# Mutating a minibinder against a Deferribacterales thiamine-binding domain protein

Target, a thiamine-binding protein domain-containing protein from Deferribacterales: MSAMVFFSATPIGKEESVSKYVARVVKKIKESGFNWQLTPMGTIVEGENLKEVLNVVADAVEELKDCNRISISIKIDYRRDRKSGLDKKVESVMSKIEK

Starting minibinder, 89 residues: GKSEEEKEREYEEAVRKLEEAIENGASEEEIKALMKEVMDKAGYMAFQAFFYAEKKYPKYAKVFYEAAREFFKEKGMKEDLEFLEELMS

In silico complex, binder last:
């Protein structure tokens, strides 16, 4: 299974004074041990377990704790059958049959 | 003022200009100026933009650091400047 989570957290009412806290959110994701990517508009975290990935995102956005209001956008691409062992097993069997 | 959608479009446009300049072999002085424009349009996302650029174009990491340092100084963003210096120490 593969869960790819794109998120963007927007502090409301403290835009310039909270830039360093946005940096801390990114740093928390970098240190999480999950696969991660950056875009200009947000951060991508990827893992096999959706709940674990979402927990990492939730923990990271807590770095905005000095913000009274935070808008969070989350988009998830969740693939339950990605990298199926069945597909790999079928290819292996076909290879053996041909020899 | 500007709508949030218009601000986002301007930020994305600034990023596109920076990327195009780098890929077309622009001078470091031009790249620095464009990076400062990116950070100006980013607002609270200024560090997001800095980390994105550094990760995508590590060859220009020193140029991006100089751009960020100058930007925070010029804007009087003392806490962000202190954090930047801490990252690079």
């Amino acid at each position: 299974m593969s869960a790819m989570v794109f998120f963007s957290a927007t502090p409301i009412g403290k835009e310039e004074s909270v830039s360093k806290y946005v940096a801390r959110v990114v740093k928390k994701i970098k240190e999480s041990g999950f696969n991660w990517q950056l875009t200009p508009m947000g951060t991508i975290v990827e893992g096999e377990n959706l709940k674990e990935v979402l927990n990492v995102v939730a923990d990271a956005v807590e770095e905005l704790k000095d913000c009274n209001r935070i808008s969070i956008s989350i988009k998830i691409d969740y693939r339950r059958d990605r990298k199926s062992g069945l597909d790999k097993k079928v290819e292996s069997v076909m290879s053996k049959i041909e020899k | 003022g500007k709508s949030e959608e218009e601000k986002e479009r301007e930020y994305e446009e600034a990023v596109r200009k920076l990327e195009e300049a780098i890929e077309n072999g622009a001078s470091e002085e031009e790249i620095k100026a464009l990076m400062k424009e990116v950070m100006d349009k980013a607002g609270y996302m200024a560090f997001q933009a800095f980390f994105y650029a550094e990760k995508k174009y590590p060859k220009y990491a020193k140029v991006f650091y100089e751009a960020a340092r100058e930007f925070f100084k010029e804007k009087g963003m003392k806490e962000d400047l202190e954090f930047l210096e801490e990252l690079m120490s």

The site combined a target helix carrying K20, A23 and V26 with a strand and loop running from W36 to G42, and T10 and E15 lay nearby. The binder met it mainly with helix 3 and the loop before it, while helix 1 reached target P40 and M41, and helix 5 reached the area around target K20. Every structure and every effect on binding here was computed by a model, not measured.

## F47L

Compared with the starting design, F47L was predicted to reduce affinity for the target. Binder F47, on helix 3, had rested against target K20 and A23. The leucine variant could not be placed reliably, so its contacts are unknown. Leucine is hydrophobic too, but may cover that stretch of helix less well than a flat ring. F47 stayed.

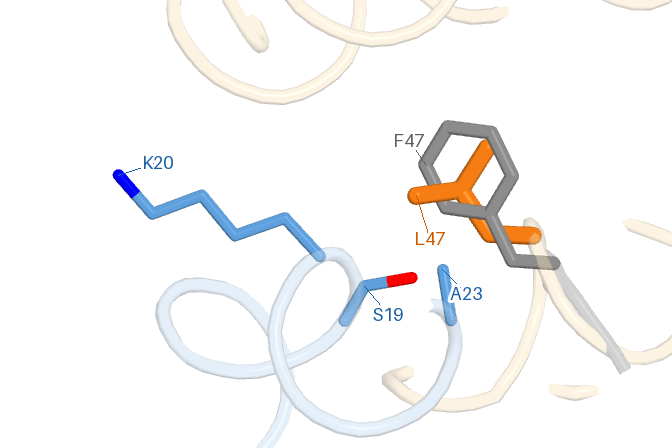
F47L overlaid on the earlier pose, with the old side chain gray, the new one orange, and target S19, K20 and A23 blue. Throughout, dashed lines are the polar contacts of just the one model drawn; some don't hold up in repeat predictions, and the text doesn't count them.

## E12G and Y44F

The variant with E12G and Y44F was expected to bind about as tightly as the start. Binder position 12, on helix 1, only grazed target M41 with either residue. In the binder's loop, Y44 had hydrogen bonded to target T10 and lain against T10, P11 and E15. Without the hydroxyl, F44 lost that bond, kept T10 and P11, and touched V22 in place of E15. Nonpolar contact may have offset the lost bond, though the mutations were not separated. Neither was kept.

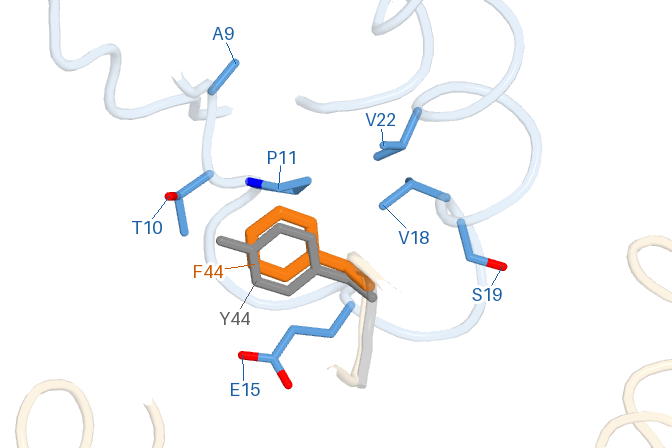
Y44F with target residues including T10, P11, E15 and V22.

## K55F

K55F destabilized the modelled complex relative to the start. The lysine, on binder helix 3, had leaned on target W36. An aromatic ring beside a tryptophan sounds attractive, but this variant gave no trustworthy binding arrangement. Perhaps the spot suited a polar side chain better than a bulky, rigid ring. The mutation was dropped.

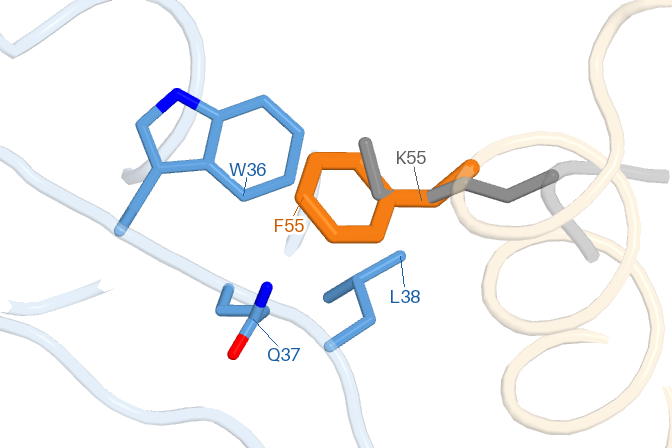
K55F beside target W36, Q37 and L38.

## Q48N

For Q48N, the model expected binding to fall below that of the start. Binder Q48, on helix 3, had hydrogen bonded to the backbone of target T39 and G42. Asparagine has the same amide on a side chain one carbon shorter, so it may have left a sizeable polar group in the interface without reaching those partners. Its placement was too uncertain to check this, and the mutation was discarded.

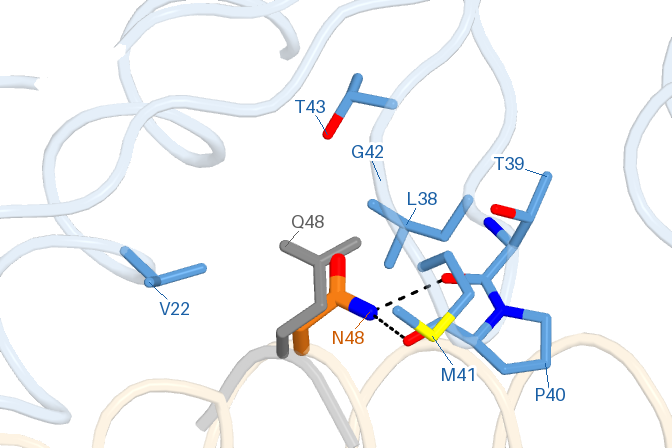
Q48N near target V22 and the segment from L38 to T43.

## K55D

In the prediction, K55D made the binder neither more nor less sticky than the start. Aspartate sat against target W36, as lysine had. Since reversing the charge mattered so little, the positive charge at binder position 55 probably contributed little in this pose. The starting design remained the best so far.

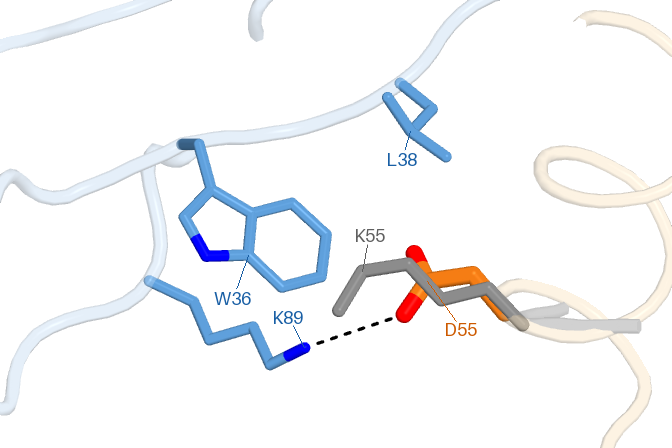
K55D with target W36, L38 and K89.

## Y44F and F47M

Together, Y44F and F47M were predicted to lower affinity relative to the start. Binder Y44 had contacted target T10, P11 and E15, and binder F47 had covered target K20 and A23. No dependable pose emerged for the pair. Suspicion falls on losing the ring at 47, since leucine had also fared poorly there and Y44F had been tolerated alongside E12G, but F47M was never tested alone. Both were set aside.

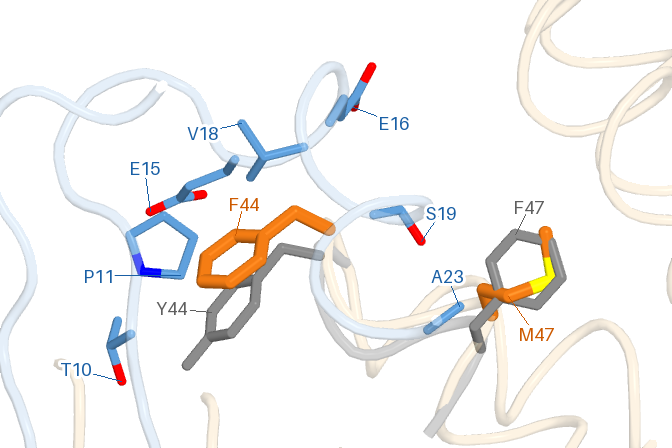
Y44F and F47M overlaid on the earlier pose, near target T10, P11, E15, S19 and A23.

## Y52F

The Y52F variant was expected to bind far more weakly than the start. Binder Y52, on helix 3, had lain across target L38, T39 and P40, and removing only its hydroxyl left the model unable to settle on a complex. The contacts do not explain so large a loss, because no hydrogen bond to the target had been seen for that group. Tyrosine stayed.

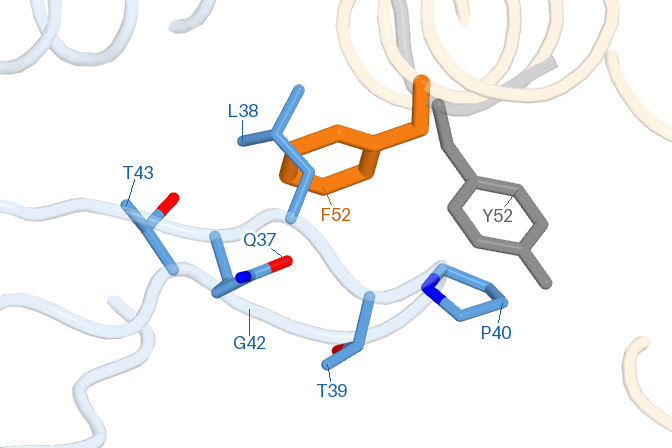
Y52F overlaid on the earlier pose, beside target Q37, L38, T39 and P40.

## A53G

A53G left the predicted complex less stable than the starting one. Binder A53 had made no consistent contact with the target, and the glycine variant's position on the target was uncertain. Glycine favors helices much less than alanine does, so it may have loosened helix 3, which carried much of the interface. Alanine was retained.

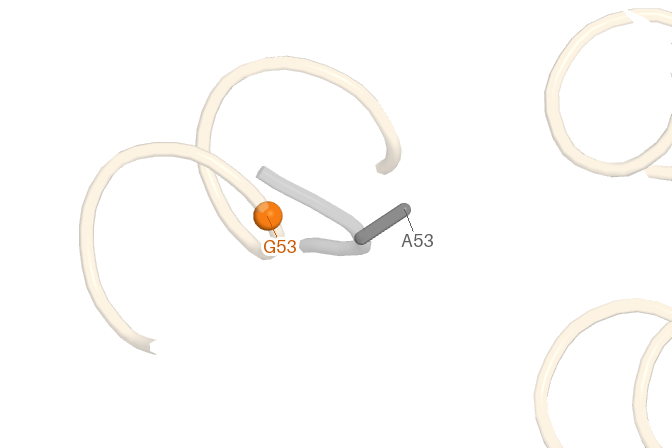
A53G on the binder, with no target residue close enough to draw.

## E4R

With E4R, the model expected binding to rise above that of the start. Binder E4, on helix 1, had put a negative charge near target E15. Arginine only brushed target T10, and elsewhere binder K55 gained contact with target L38. No new salt bridge appeared, so relief of charge repulsion is the likelier explanation. This variant became the best design so far.

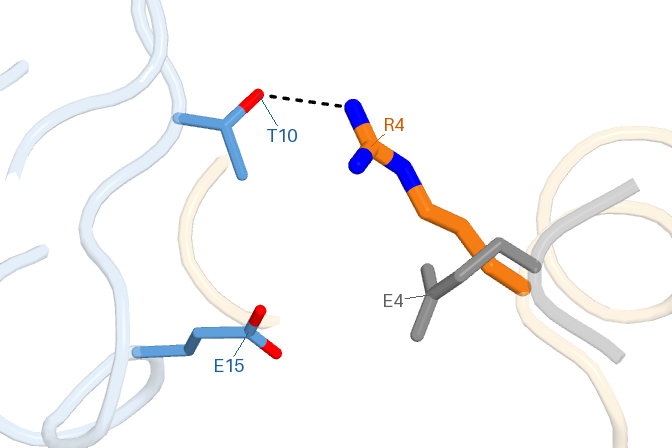
E4R with target T10 and E15.

## E79N

Added to the E4R design, E79N made the binder less sticky in the prediction. Binder E79, on helix 5, had lain against target K20 and formed a salt bridge with it. Asparagine is shorter and neutral, so loss of that charge pair plausibly caused the decline, although the variant's own contacts could not be established. E79 stayed.

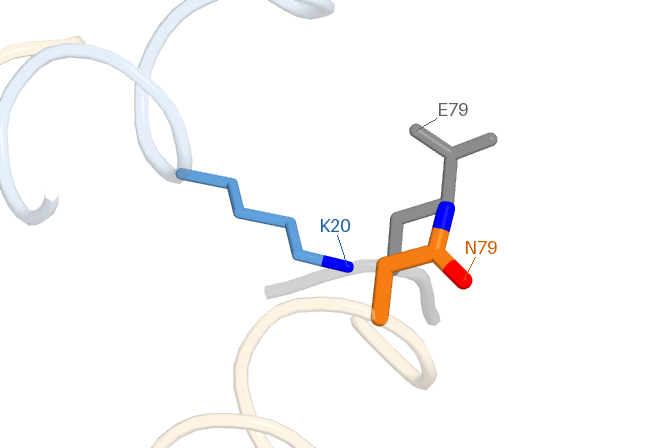
E79N beside target K20.

## F83Y

F83Y was predicted to enhance affinity over the E4R design. On binder helix 5, F83 had touched target K20, A23 and R24. Tyrosine kept only A23, and binder F47 lost a contact with target S19, so the contacts do not account for the gain. A hydroxyl might suit the charged surroundings, but that is a guess. F83Y was carried forward with E4R.

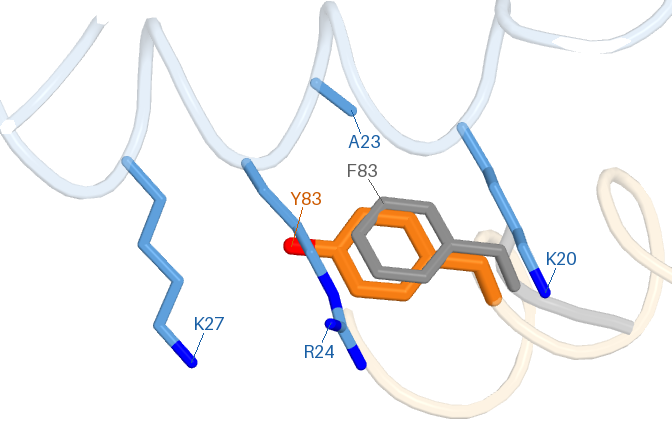
F83Y with target K20, A23, R24 and K27.

## Q48S

The Q48S variant was expected to bind more tightly than the best design so far. Glutamine had hydrogen bonded to target T43 and to the backbone of T39 and G42. Serine gave up those bonds and nestled against target V26 and L38 as the binder shifted its pose. Binder R4 and K7 now reached target M41, and binder Y44 gained a hydrogen bond to target S8. Meanwhile, binder E8 and Y11 left target M41, and Y11 lost its bond to the backbone of target P40.

Shortening alone cannot be the explanation, given the earlier result for asparagine. Serine may have been small enough to permit a different fit, whereas asparagine was too short for the old one and too large for the new. Q48S joined E4R and F83Y.

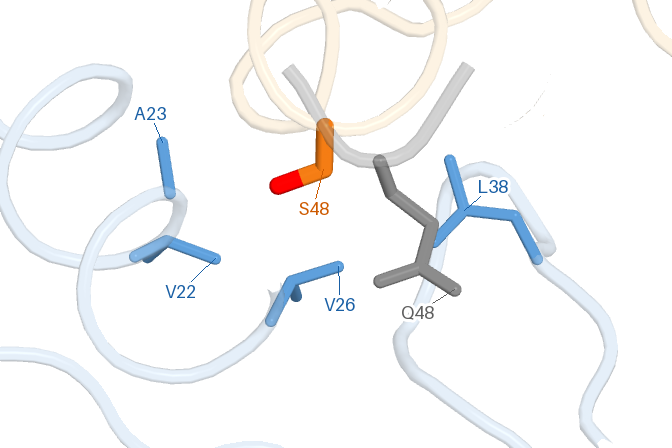
Q48S with the old binder overlaid on the new pose, near target V22, A23, V26 and L38.

## E8A

E8A left the modelled complex about as stable as that of the best design so far. In the shifted pose, binder E8 on helix 1 had rested on target M94. Alanine only skimmed target P40 and M41, and binder K7 lost its contact with M41. Those contacts apparently counted for little, and the mutation was not adopted.

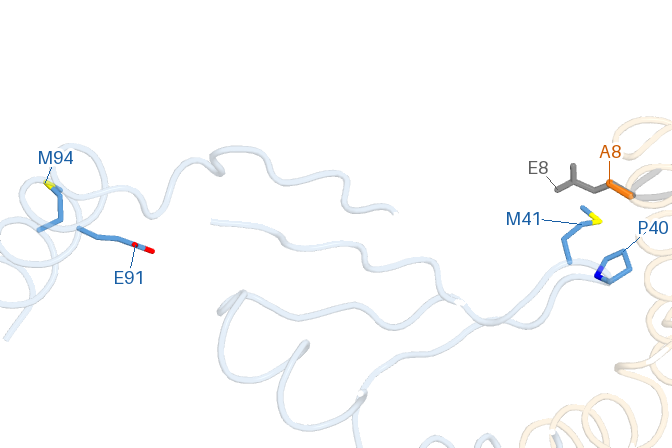
E8A with target P40, M41, E91 and M94.

## E54D

For E54D, the model expected binding to fall far below that of the best design so far. Binder E54, on helix 3, had formed a salt bridge with target K30, and the variant had no convincing bound arrangement. Aspartate keeps the charge but is one carbon shorter, which suggests that reach mattered here. Its weaker preference for helices may have added to the cost. E54 stayed.

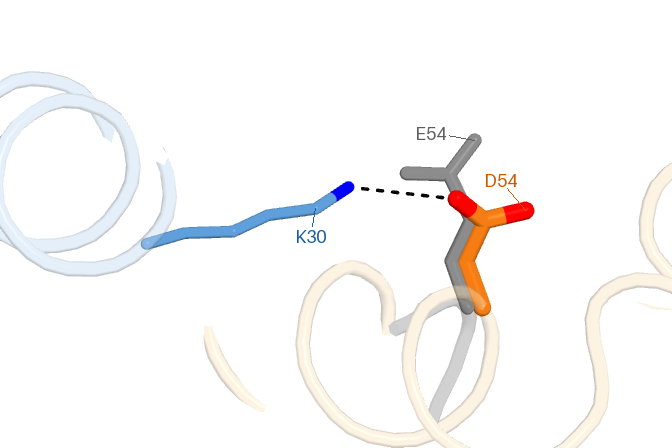
E54D beside target K30.

## Y44F and K55D

In the prediction, Y44F and K55D together made the binder stickier than the best design so far. Binder Y44 had hydrogen bonded to target S8, to the backbone of M41 and, through its own backbone, to S19. F44 lost those bonds but kept its packing against target T10, V18 and V22 and added M41, a largely nonpolar setting that suits phenylalanine. Binder D55 kept lysine's contacts with target K30 and W36 and added a hydrogen bond to W36. It also replaced a positive charge beside K30 with a negative one.

Neither mutation can take the credit alone. Both had appeared earlier in variants that brought no gain, so the pose that followed Q48S may have changed their value. Both were kept.

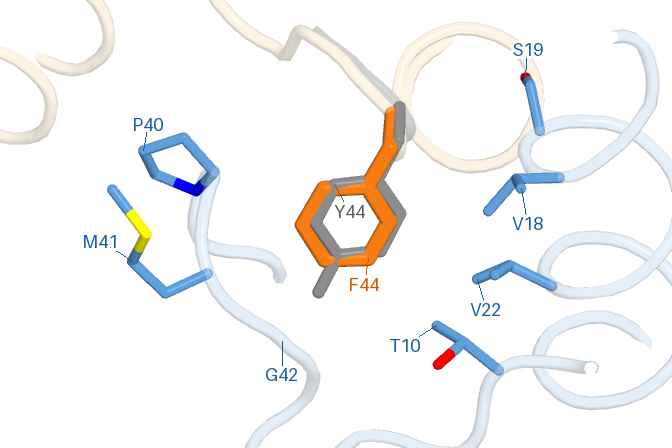
Y44F with target residues including T10, V18, V22 and M41.

## Y11V

Compared with the best design so far, Y11V was predicted to reduce affinity sharply. Binder Y11, on helix 1, had still rested on target P40 after losing its hydrogen bond there. The valine variant could not be positioned with any certainty. Aromatic rings pack well against proline, and a short, branched valine probably could not replace that surface; it also suits helices less well. Y11 stayed.

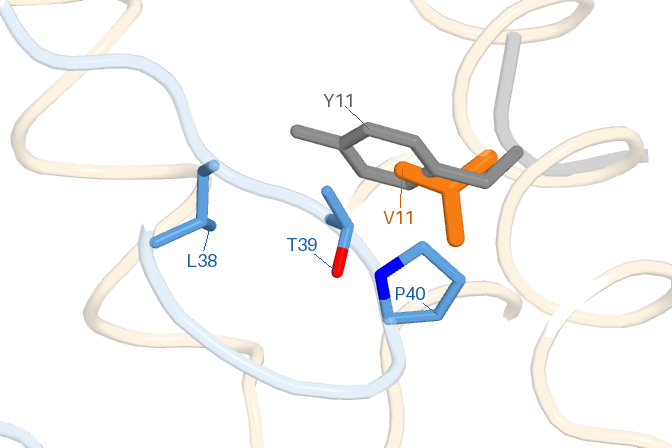
Y11V overlaid on the earlier pose, beside target L38, T39 and P40.

## The final design

The best design overall carried E4R, Y44F, Q48S, K55D and F83Y. It was predicted to bind far better than the start, and its interface was modelled with confidence.

Final sequence: GKSREEKEREYEEAVRKLEEAIENGASEEEIKALMKEVMDKAGFMAFSAFFYAEDKYPKYAKVFYEAAREFFKEKGMKEDLEYLEELMS

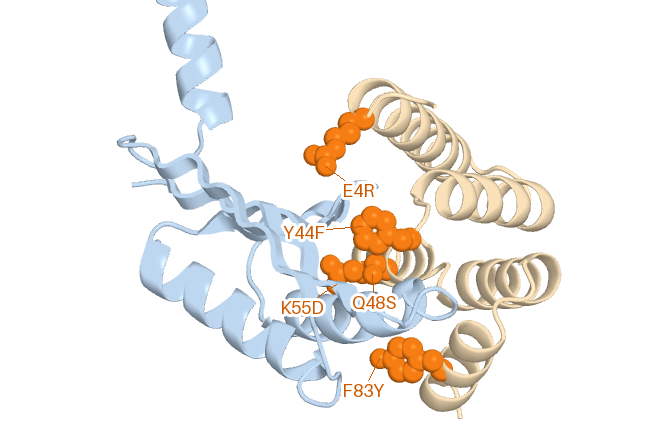
The whole final complex, with the target pale blue, the binder pale orange, and side chains that differ from the start as orange spheres.

## What this target wants from a binder

The predictions favored an aromatic core: binder F47 against target S19 and A23, binder Y52 along target W36 to L38, and binder Y11 on target P40. Binder F51 also covered target A23, K27 and K30, though it was never varied. Within that core, a small serine at 48 did best, facing target V26 and L38. With serine in place, the model preferred the pairing of binder F44 near target V18 and V22 with binder D55 bonded to target W36.

Around the core, the predictions favored complementary charge: glutamates at binder 54 and 79 to reach target K30 and K20, and arginine over glutamate at binder 4, which began near target E15. Tyrosine was preferred at binder 83, where it ended up against target K20 and R24. Binder positions 8 and 12 appeared tolerant.

The changes to avoid, by these predictions, were removing the rings at binder 11 or 47, and placing asparagine at 48 or 79, glycine at 53 or phenylalanine at 55. Conservative swaps deserved caution too, since Y52F and E54D brought some of the largest predicted losses.